# Side-chain replacements in a minibinder against a ParE-like toxin

The site on this target, a ParE-like toxin domain protein from a type II toxin-antitoxin system of Bacillales, posed a problem of mixed chemistry. Its largely helical surface placed nonpolar side chains among both basic and acidic ones. A binder had to cover the nonpolar parts while leaving each nearby charge with either water or a suitable partner.

Target sequence: MSEYRYKLSSRAKQVLKKIKDKALLRRYQATMWAICERPFEGDPKVGDLGGVFTVGFRYVDGEHRVAYTVVEDGDTEPFVLILLVGTRENFYEELKRIWKGL

Starting binder sequence: MYSPEEERERAEAWARFAEKVRRILALKDELDEYLEREGYDVTIEDVFFYEELGDDSEDLTPEQREIARRVYEMLLERRARQ

This is the structural model for those sequences.
Amino acid sequence: MSEYRYKLSSRAKQVLKKIKDKALLRRYQATMWAICERPFEGDPKVGDLGGVFTVGFRYVDGEHRVAYTVVEDGDTEPFVLILLVGTRENFYEELKRIWKGL
Amino acid sequence: MYSPEEERERAEAWARFAEKVRRILALKDELDEYLEREGYDVTIEDVFFYEELGDDSEDLTPEQREIARRVYEMLLERRARQ
């Protein structure tokens, strides 16, 4: 079974480090691991976010999303870059800002 | 636009994804119980932050970091068997 590794953007790390709910952290990590096994089965975005995928899950405080892309630069093993995680209504605006800065 | 076959395939993919998430969560619970039984002052969240996020957790002693590394290796080995 082929597996990707993942890396986190600085913003995704910041969000994850602020989470104090251990069950939610475990859910995010499990979700990120599951992404890495079949990254192209996520929900592909279009337009300004072409190349970005998302997955989501429901938690007690609402819908959570994980946005990512697959990075291939030819010289190293491909990896999943986790761009952003969270529930905020500004999720896609922040995601666009992160994506544009890359 | 998607066909009925494509809808079925996506539903099956989501079911496999959800099952994988559930199995990974169960694995993490097992390793957290192991850490508790052994009396280690390290949680599975410490393993996640130290080994996966690359966080330089200044609260961990050298002994706790070694435990986190070993448990992370156990996690990878057990995950590969799923």

The binder was an 82-residue miniprotein with three helices. Each mutant was compared with the template, meaning the best design up to that point. Every structure described here, and every gain, loss or lack of change, was estimated by computation rather than measured.

1. Changing binder phenylalanine 48 to leucine gave a predicted loss. From helix 2, the phenylalanine had rested against target Gln29 and Met32. Leucine is also nonpolar, but it is smaller and lacks a flat ring, so it may have covered that surface less well. The mutant could not be placed reliably on the target, which left its new contacts unknown. The starting design remained the template.

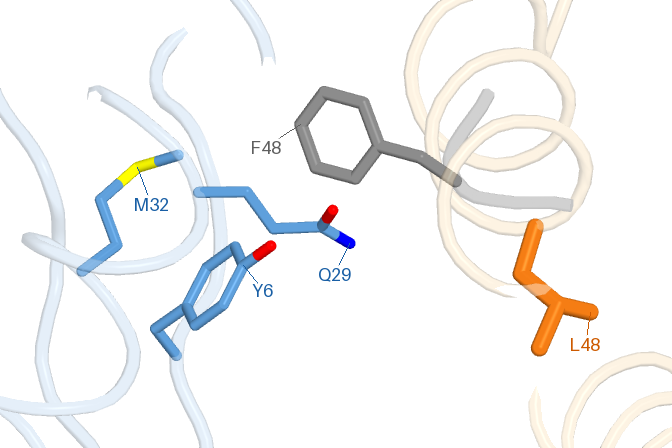
Phenylalanine 48 to leucine, with the old side chain in gray, the new one in orange, and target Tyr6, Gln29 and Met32 in blue. Only one of the repeated predictions is pictured each time, with dashes for its possible hydrogen bonds; the discussion ignores those that don't recur across predictions.

2. Predicted binding was weaker after the replacement of binder isoleucine 44 with tryptophan. The isoleucine, also in helix 2, had lain against target Arg26. A bulky indole may have been hard to fit beside an arginine already engaged by several acidic binder residues, but the modelled complex was too uncertain to show this. Isoleucine stayed.

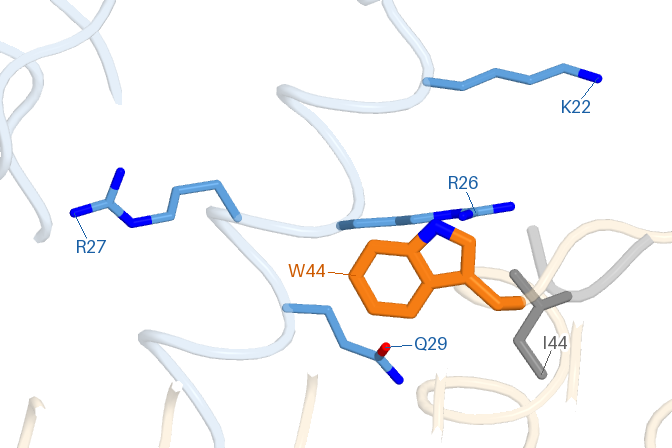
Isoleucine 44 to tryptophan, overlaid on the template's pose, with target Lys22, Arg26, Arg27 and Gln29.

3. Binder lysine 20 to arginine brought a large predicted gain. In helix 1, the lysine had touched target Ala34 and formed a salt bridge with target Glu37. Arginine bridged to both Glu37 and Glu41 of the target, lay against its Arg38, and gave a hydrogen bond to the backbone of its Ala34. The broad guanidinium group can serve several acceptors at once, which probably suited this acidic patch. Elsewhere, binder Arg23 gained a salt bridge to target Glu37, while binder Val21 left target Ala30, binder Glu52 lost its hydrogen bond to target Trp33, and binder Asp55 lost its salt bridge to target Lys17. This mutant became the template.

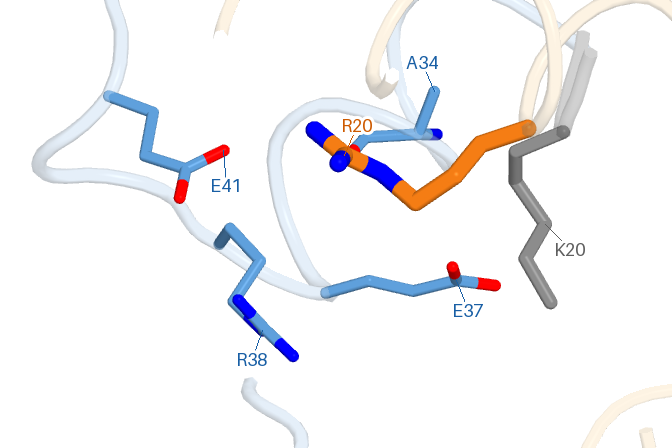
Lysine 20 to arginine, with target Ala34, Glu37, Arg38 and Glu41.

4. The replacement of binder arginine 16 with lysine was expected to hurt. This helix 1 arginine had paired with target Glu41, despite sitting near the like charge of target Arg38. Lysine kept the positive charge but held no lasting contact, perhaps because it was too short to reach the glutamate comfortably. The template kept its arginine.

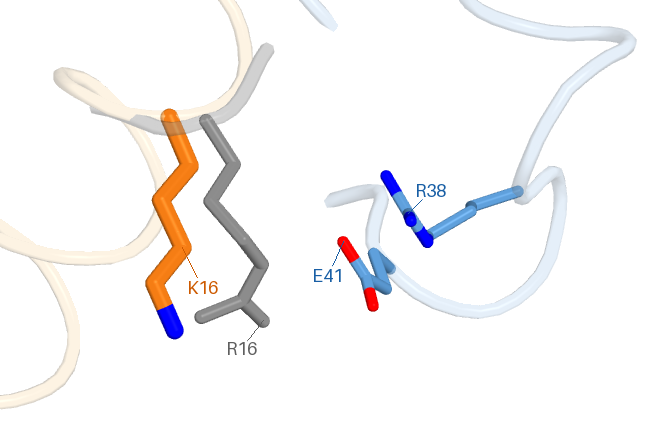
Arginine 16 to lysine, beside target Arg38 and Glu41.

5. Turning binder tryptophan 14 to glutamate left predicted binding about the same. The tryptophan in helix 1 had leaned on target Val55, whereas the glutamate found no regular partner. That such a drastic change in chemistry mattered so little suggested that the contact was peripheral, however large the side chain that made it. The replacement was not carried forward.

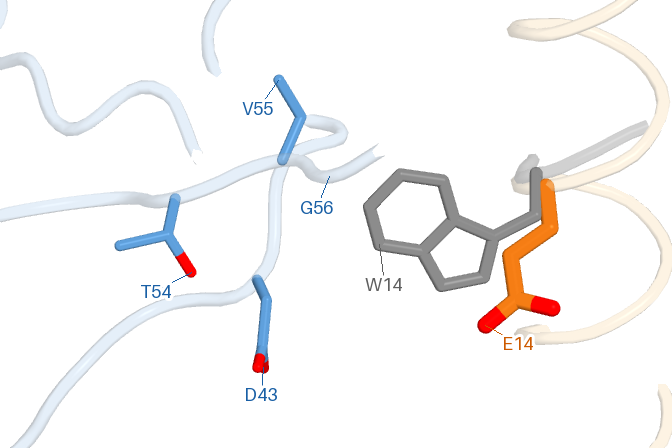
Tryptophan 14 to glutamate, with target Asp43, Thr54, Val55 and Gly56.

6. A predicted loss followed the change of binder arginine 10 to tyrosine. Early in helix 1, the arginine had formed a salt bridge with Asp43 in a target loop, and the neutral tyrosine made no persistent contact in its place. Binder Glu52 gained packing and a hydrogen bond with target Trp33, while binder Lys28 moved off target Arg26. The missing charge pair was the simplest explanation, and arginine was retained.

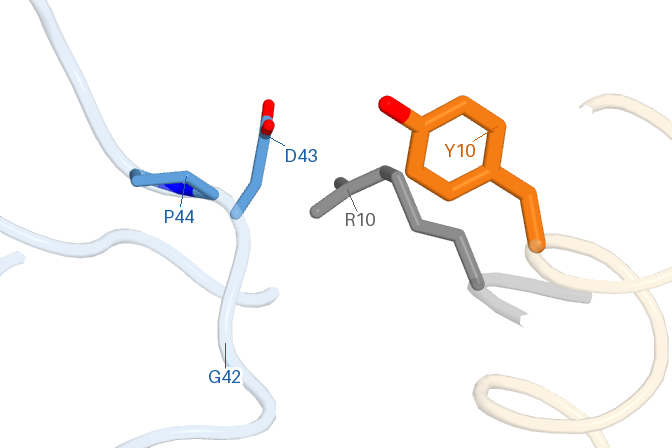
Arginine 10 to tyrosine, near target Gly42, Asp43 and Pro44.

7. With binder aspartate 29 changed to tyrosine, predicted binding was weaker. The helix 1 aspartate had made a salt bridge to target Arg26; the tyrosine lay against that arginine without balancing its charge. Binder Asp32 gained packing on target Arg26, and binder Glu52 gained packing and a hydrogen bond with target Trp33, but binder Leu53 lost touch with target Leu16 and Lys17. Either the lost charge pair or the loosening of helix 2 could have been responsible. The template was unchanged.

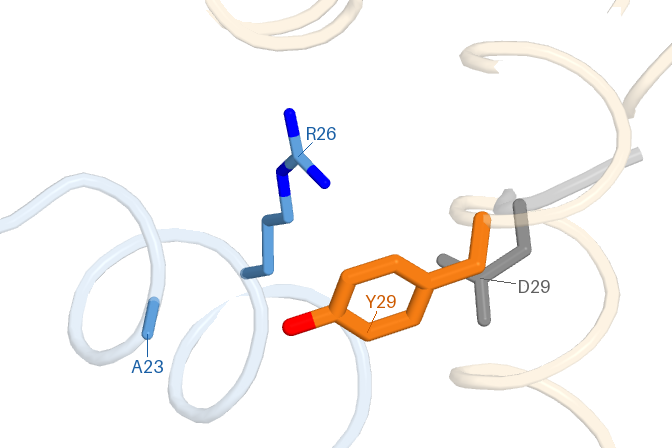
Aspartate 29 to tyrosine, with target Ala23 and Arg26.

8. Binder isoleucine 24 to lysine was expected to hurt badly. The isoleucine, in helix 1, had covered a nonpolar patch made of target Ala30, Trp33 and Ala34. Lysine still reached the first two and even added a salt bridge to target Glu37, but it no longer met Ala34. Binder Arg16 also lost its bridge to target Glu41, and binder Leu76 came away from target Trp33. A new salt bridge apparently could not repay the cost of putting a charge where a branched hydrocarbon had fitted. The mutant was set aside.

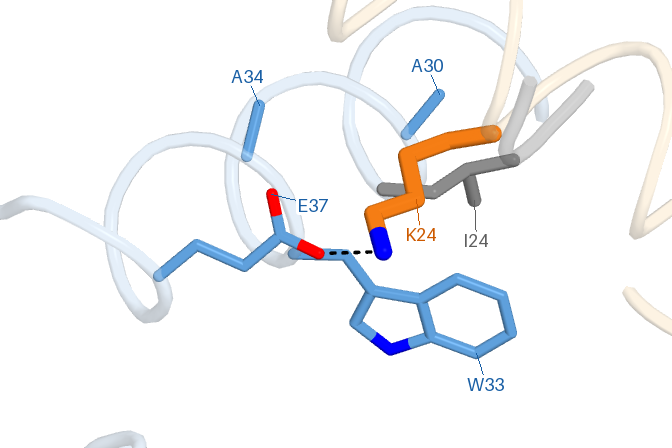
Isoleucine 24 to lysine, with target Ala30, Trp33, Ala34 and Glu37.

9. Switching binder lysine 28 to glutamate produced a predicted loss. The lysine had stretched from helix 1 along target Arg26 and hydrogen-bonded to target Gln29. Glutamate only grazed those residues and target Ala30, although binder Glu52 regained its hydrogen bond to target Trp33. An acid might seem a natural neighbour for an arginine, but the shorter side chain probably offered too little surface for packing. Lysine was kept.

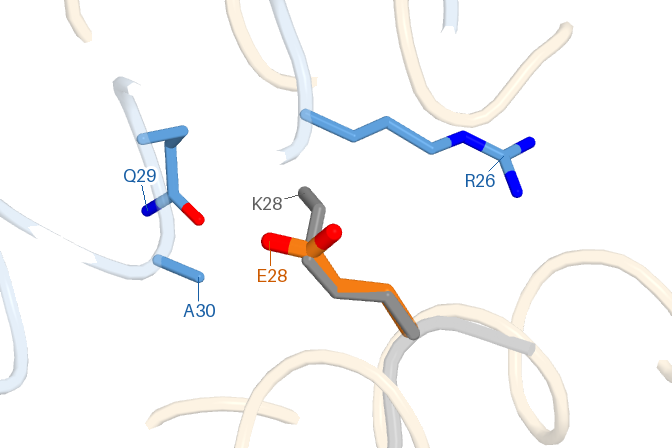
Lysine 28 to glutamate, beside target Arg26, Gln29 and Ala30.

10. Predicted binding became far weaker on changing binder phenylalanine 17 to aspartate. The ring had projected from helix 1 into a cluster formed by target Thr31, Ala34, Ile35 and Val55. No dependable arrangement of the mutant complex emerged. A small carboxylate would presumably have left this mostly nonpolar surface uncovered, and would itself have been costly to remove from water. Phenylalanine remained in place.

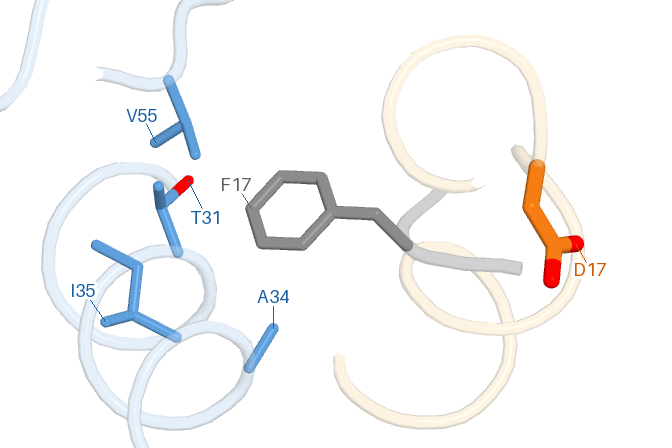
Phenylalanine 17 to aspartate, overlaid on the template's pose, with target Thr31, Ala34, Ile35 and Val55.

11. Binder arginine 20 to glutamine came out as a predicted loss. Glutamine touched target Ala34 and Glu37, but lacked the arginine's salt bridges to target Glu37 and Glu41 and its backbone hydrogen bond. Binder Trp14 also slipped off target Val55. Taken with the lysine of the starting design, this suggested that the position benefited from both a positive charge and the forked shape of a guanidinium group. Arginine was retained.

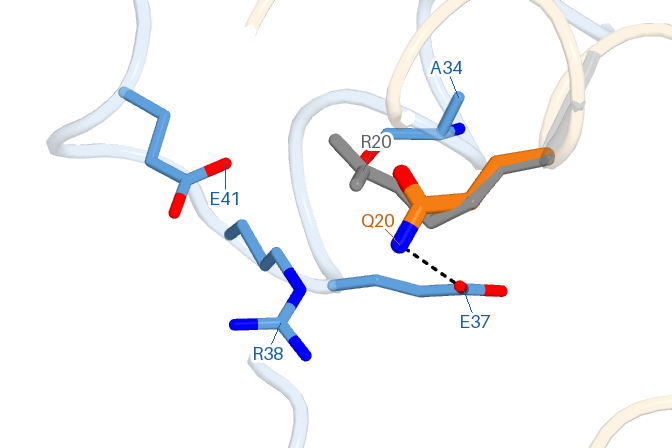
Arginine 20 to glutamine, with target Ala34, Glu37, Arg38 and Glu41.

12. The change of binder arginine 79 to asparagine was expected to help. Near the end of helix 3, the arginine had rested on target Trp33 and paired with target Glu3; asparagine kept only the tryptophan contact. Binder Glu52 recovered its hydrogen bond to target Trp33, and binder Asp32 and Ile44 settled against target Arg26 as binder Lys28 left it. The smaller residue may have let the helices seat better, but the contacts did not clearly explain the gain, since the same hydrogen bond had appeared in mutants with predicted losses. This design became the template.

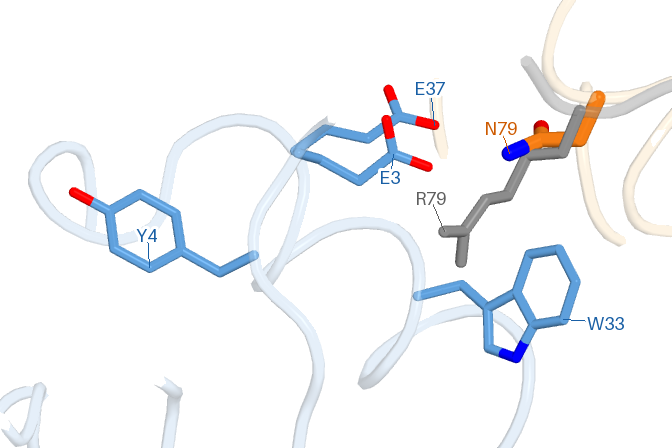
Arginine 79 to asparagine, with target Glu3, Tyr4, Trp33 and Glu37.

13. A large predicted loss came with binder phenylalanine 17 to serine. The ring had still been nestled among target Thr31, Ala34, Ile35 and Val55, and without it the binder's position on the target was again uncertain. Serine is uncharged, so the earlier aspartate result was unlikely to reflect charge alone. Both replacements removed a large nonpolar group, the probable common cause. The template kept phenylalanine.

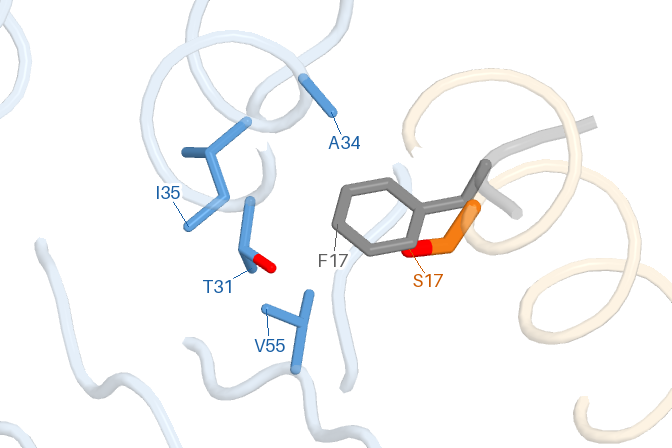
Phenylalanine 17 to serine, with target Thr31, Ala34, Ile35 and Val55.

14. Binder aspartate 29 to tyrosine, now made in the template carrying Asn79, had little effect on predicted binding. As in mutant 7, a salt bridge with target Arg26 gave way to packing, but this time no contacts were lost elsewhere. The ring may therefore have been a fair substitute locally, with its overall cost depending on the rest of the binder. Aspartate stayed in the template.

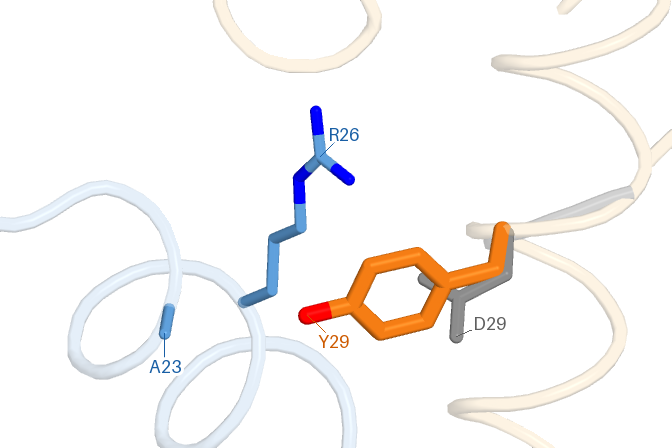
Aspartate 29 to tyrosine, beside target Ala23 and Arg26.

15. Predicted binding was stronger with binder lysine 28 changed to phenylalanine. In this template the lysine had touched only target Gln29, whereas the ring spread across target Arg26, Gln29, Ala30 and Trp33. Binder Asp32 and Ile44 gave up their packing against target Arg26. Together with the glutamate result, this implied that the position rewarded nonpolar coverage, which the carbon portions of arginine and glutamine can also accept. The mutant was adopted as the template.

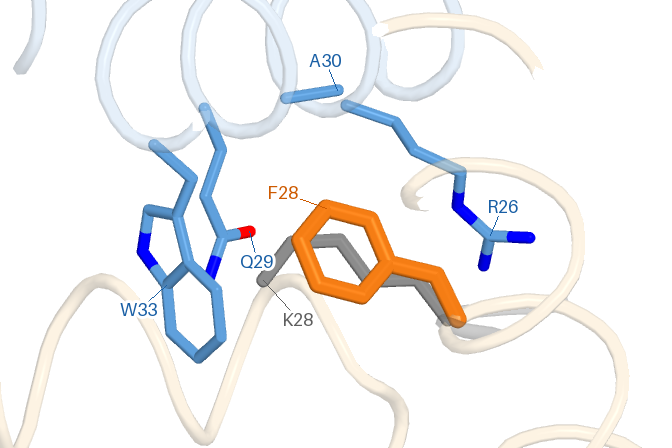
Lysine 28 to phenylalanine, with target Arg26, Gln29, Ala30 and Trp33.

16. Changing binder tyrosine 72 to histidine was expected to hurt. The helix 3 tyrosine had only brushed target Trp33, and histidine made no sustained contact. Further away, binder Arg10 lost its salt bridge to target Asp43, binder Arg20 its hydrogen bond to the backbone of target Ala34, and binder Leu76 its contact with target Trp33. The tyrosine may have helped to position the binder's helices, an indirect role that these contacts could not confirm. It was retained.

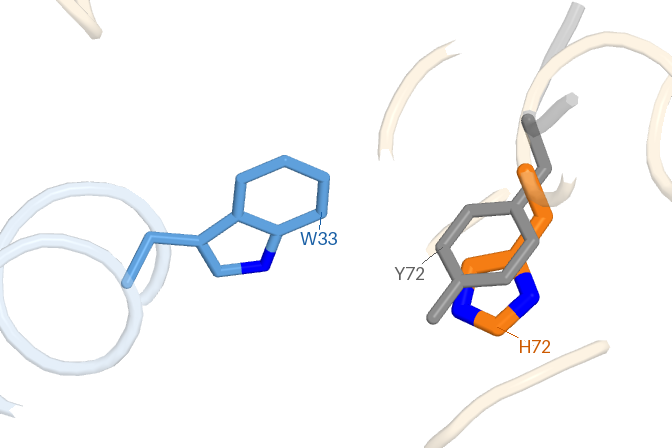
Tyrosine 72 to histidine, near target Trp33.

The best design overall was mutant 15, which combined lysine 20 to arginine, arginine 79 to asparagine and lysine 28 to phenylalanine. Its predicted binding was far stronger than that of the starting design, and its interface was modelled with confidence.

Final binder sequence: MYSPEEERERAEAWARFAERVRRILALFDELDEYLEREGYDVTIEDVFFYEELGDDSEDLTPEQREIARRVYEMLLERNARQ

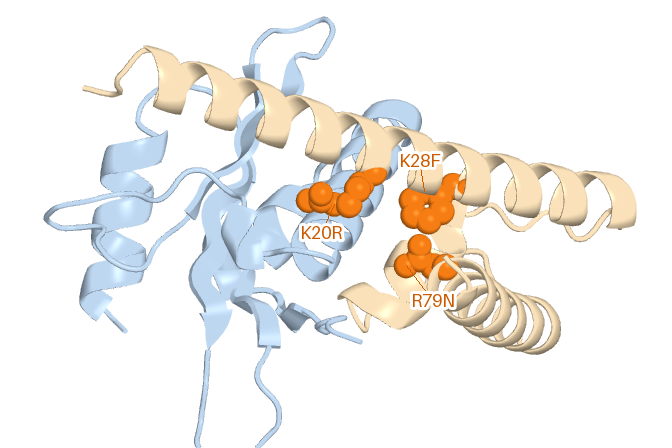
The whole final complex, with the target in pale blue, the binder in pale orange, and the side chains that differ from the start as orange spheres.

Against this target, the predictions favored a nonpolar ridge along binder helix 1. Binder Phe17 covered the patch around target Ile35 and Val55, while binder Ile24 and Phe28 covered target Ala30 and Trp33. On the other helices, they preferred phenylalanine to leucine at position 48, tyrosine to histidine at 72, and asparagine to arginine at 79.

Around that ridge, they favored matched charges. Binder Arg20 served target Glu37 and Glu41 together, and arginine was also preferred at binder positions 10 and 16. Binder Asp29, Asp32 and Glu45 surrounded target Arg26, although tyrosine at 29 was tolerated in one template. The predictions weighed most heavily against small polar or charged residues at binder position 17 and lysine at 24, and also against tryptophan at 44 and glutamate at 28.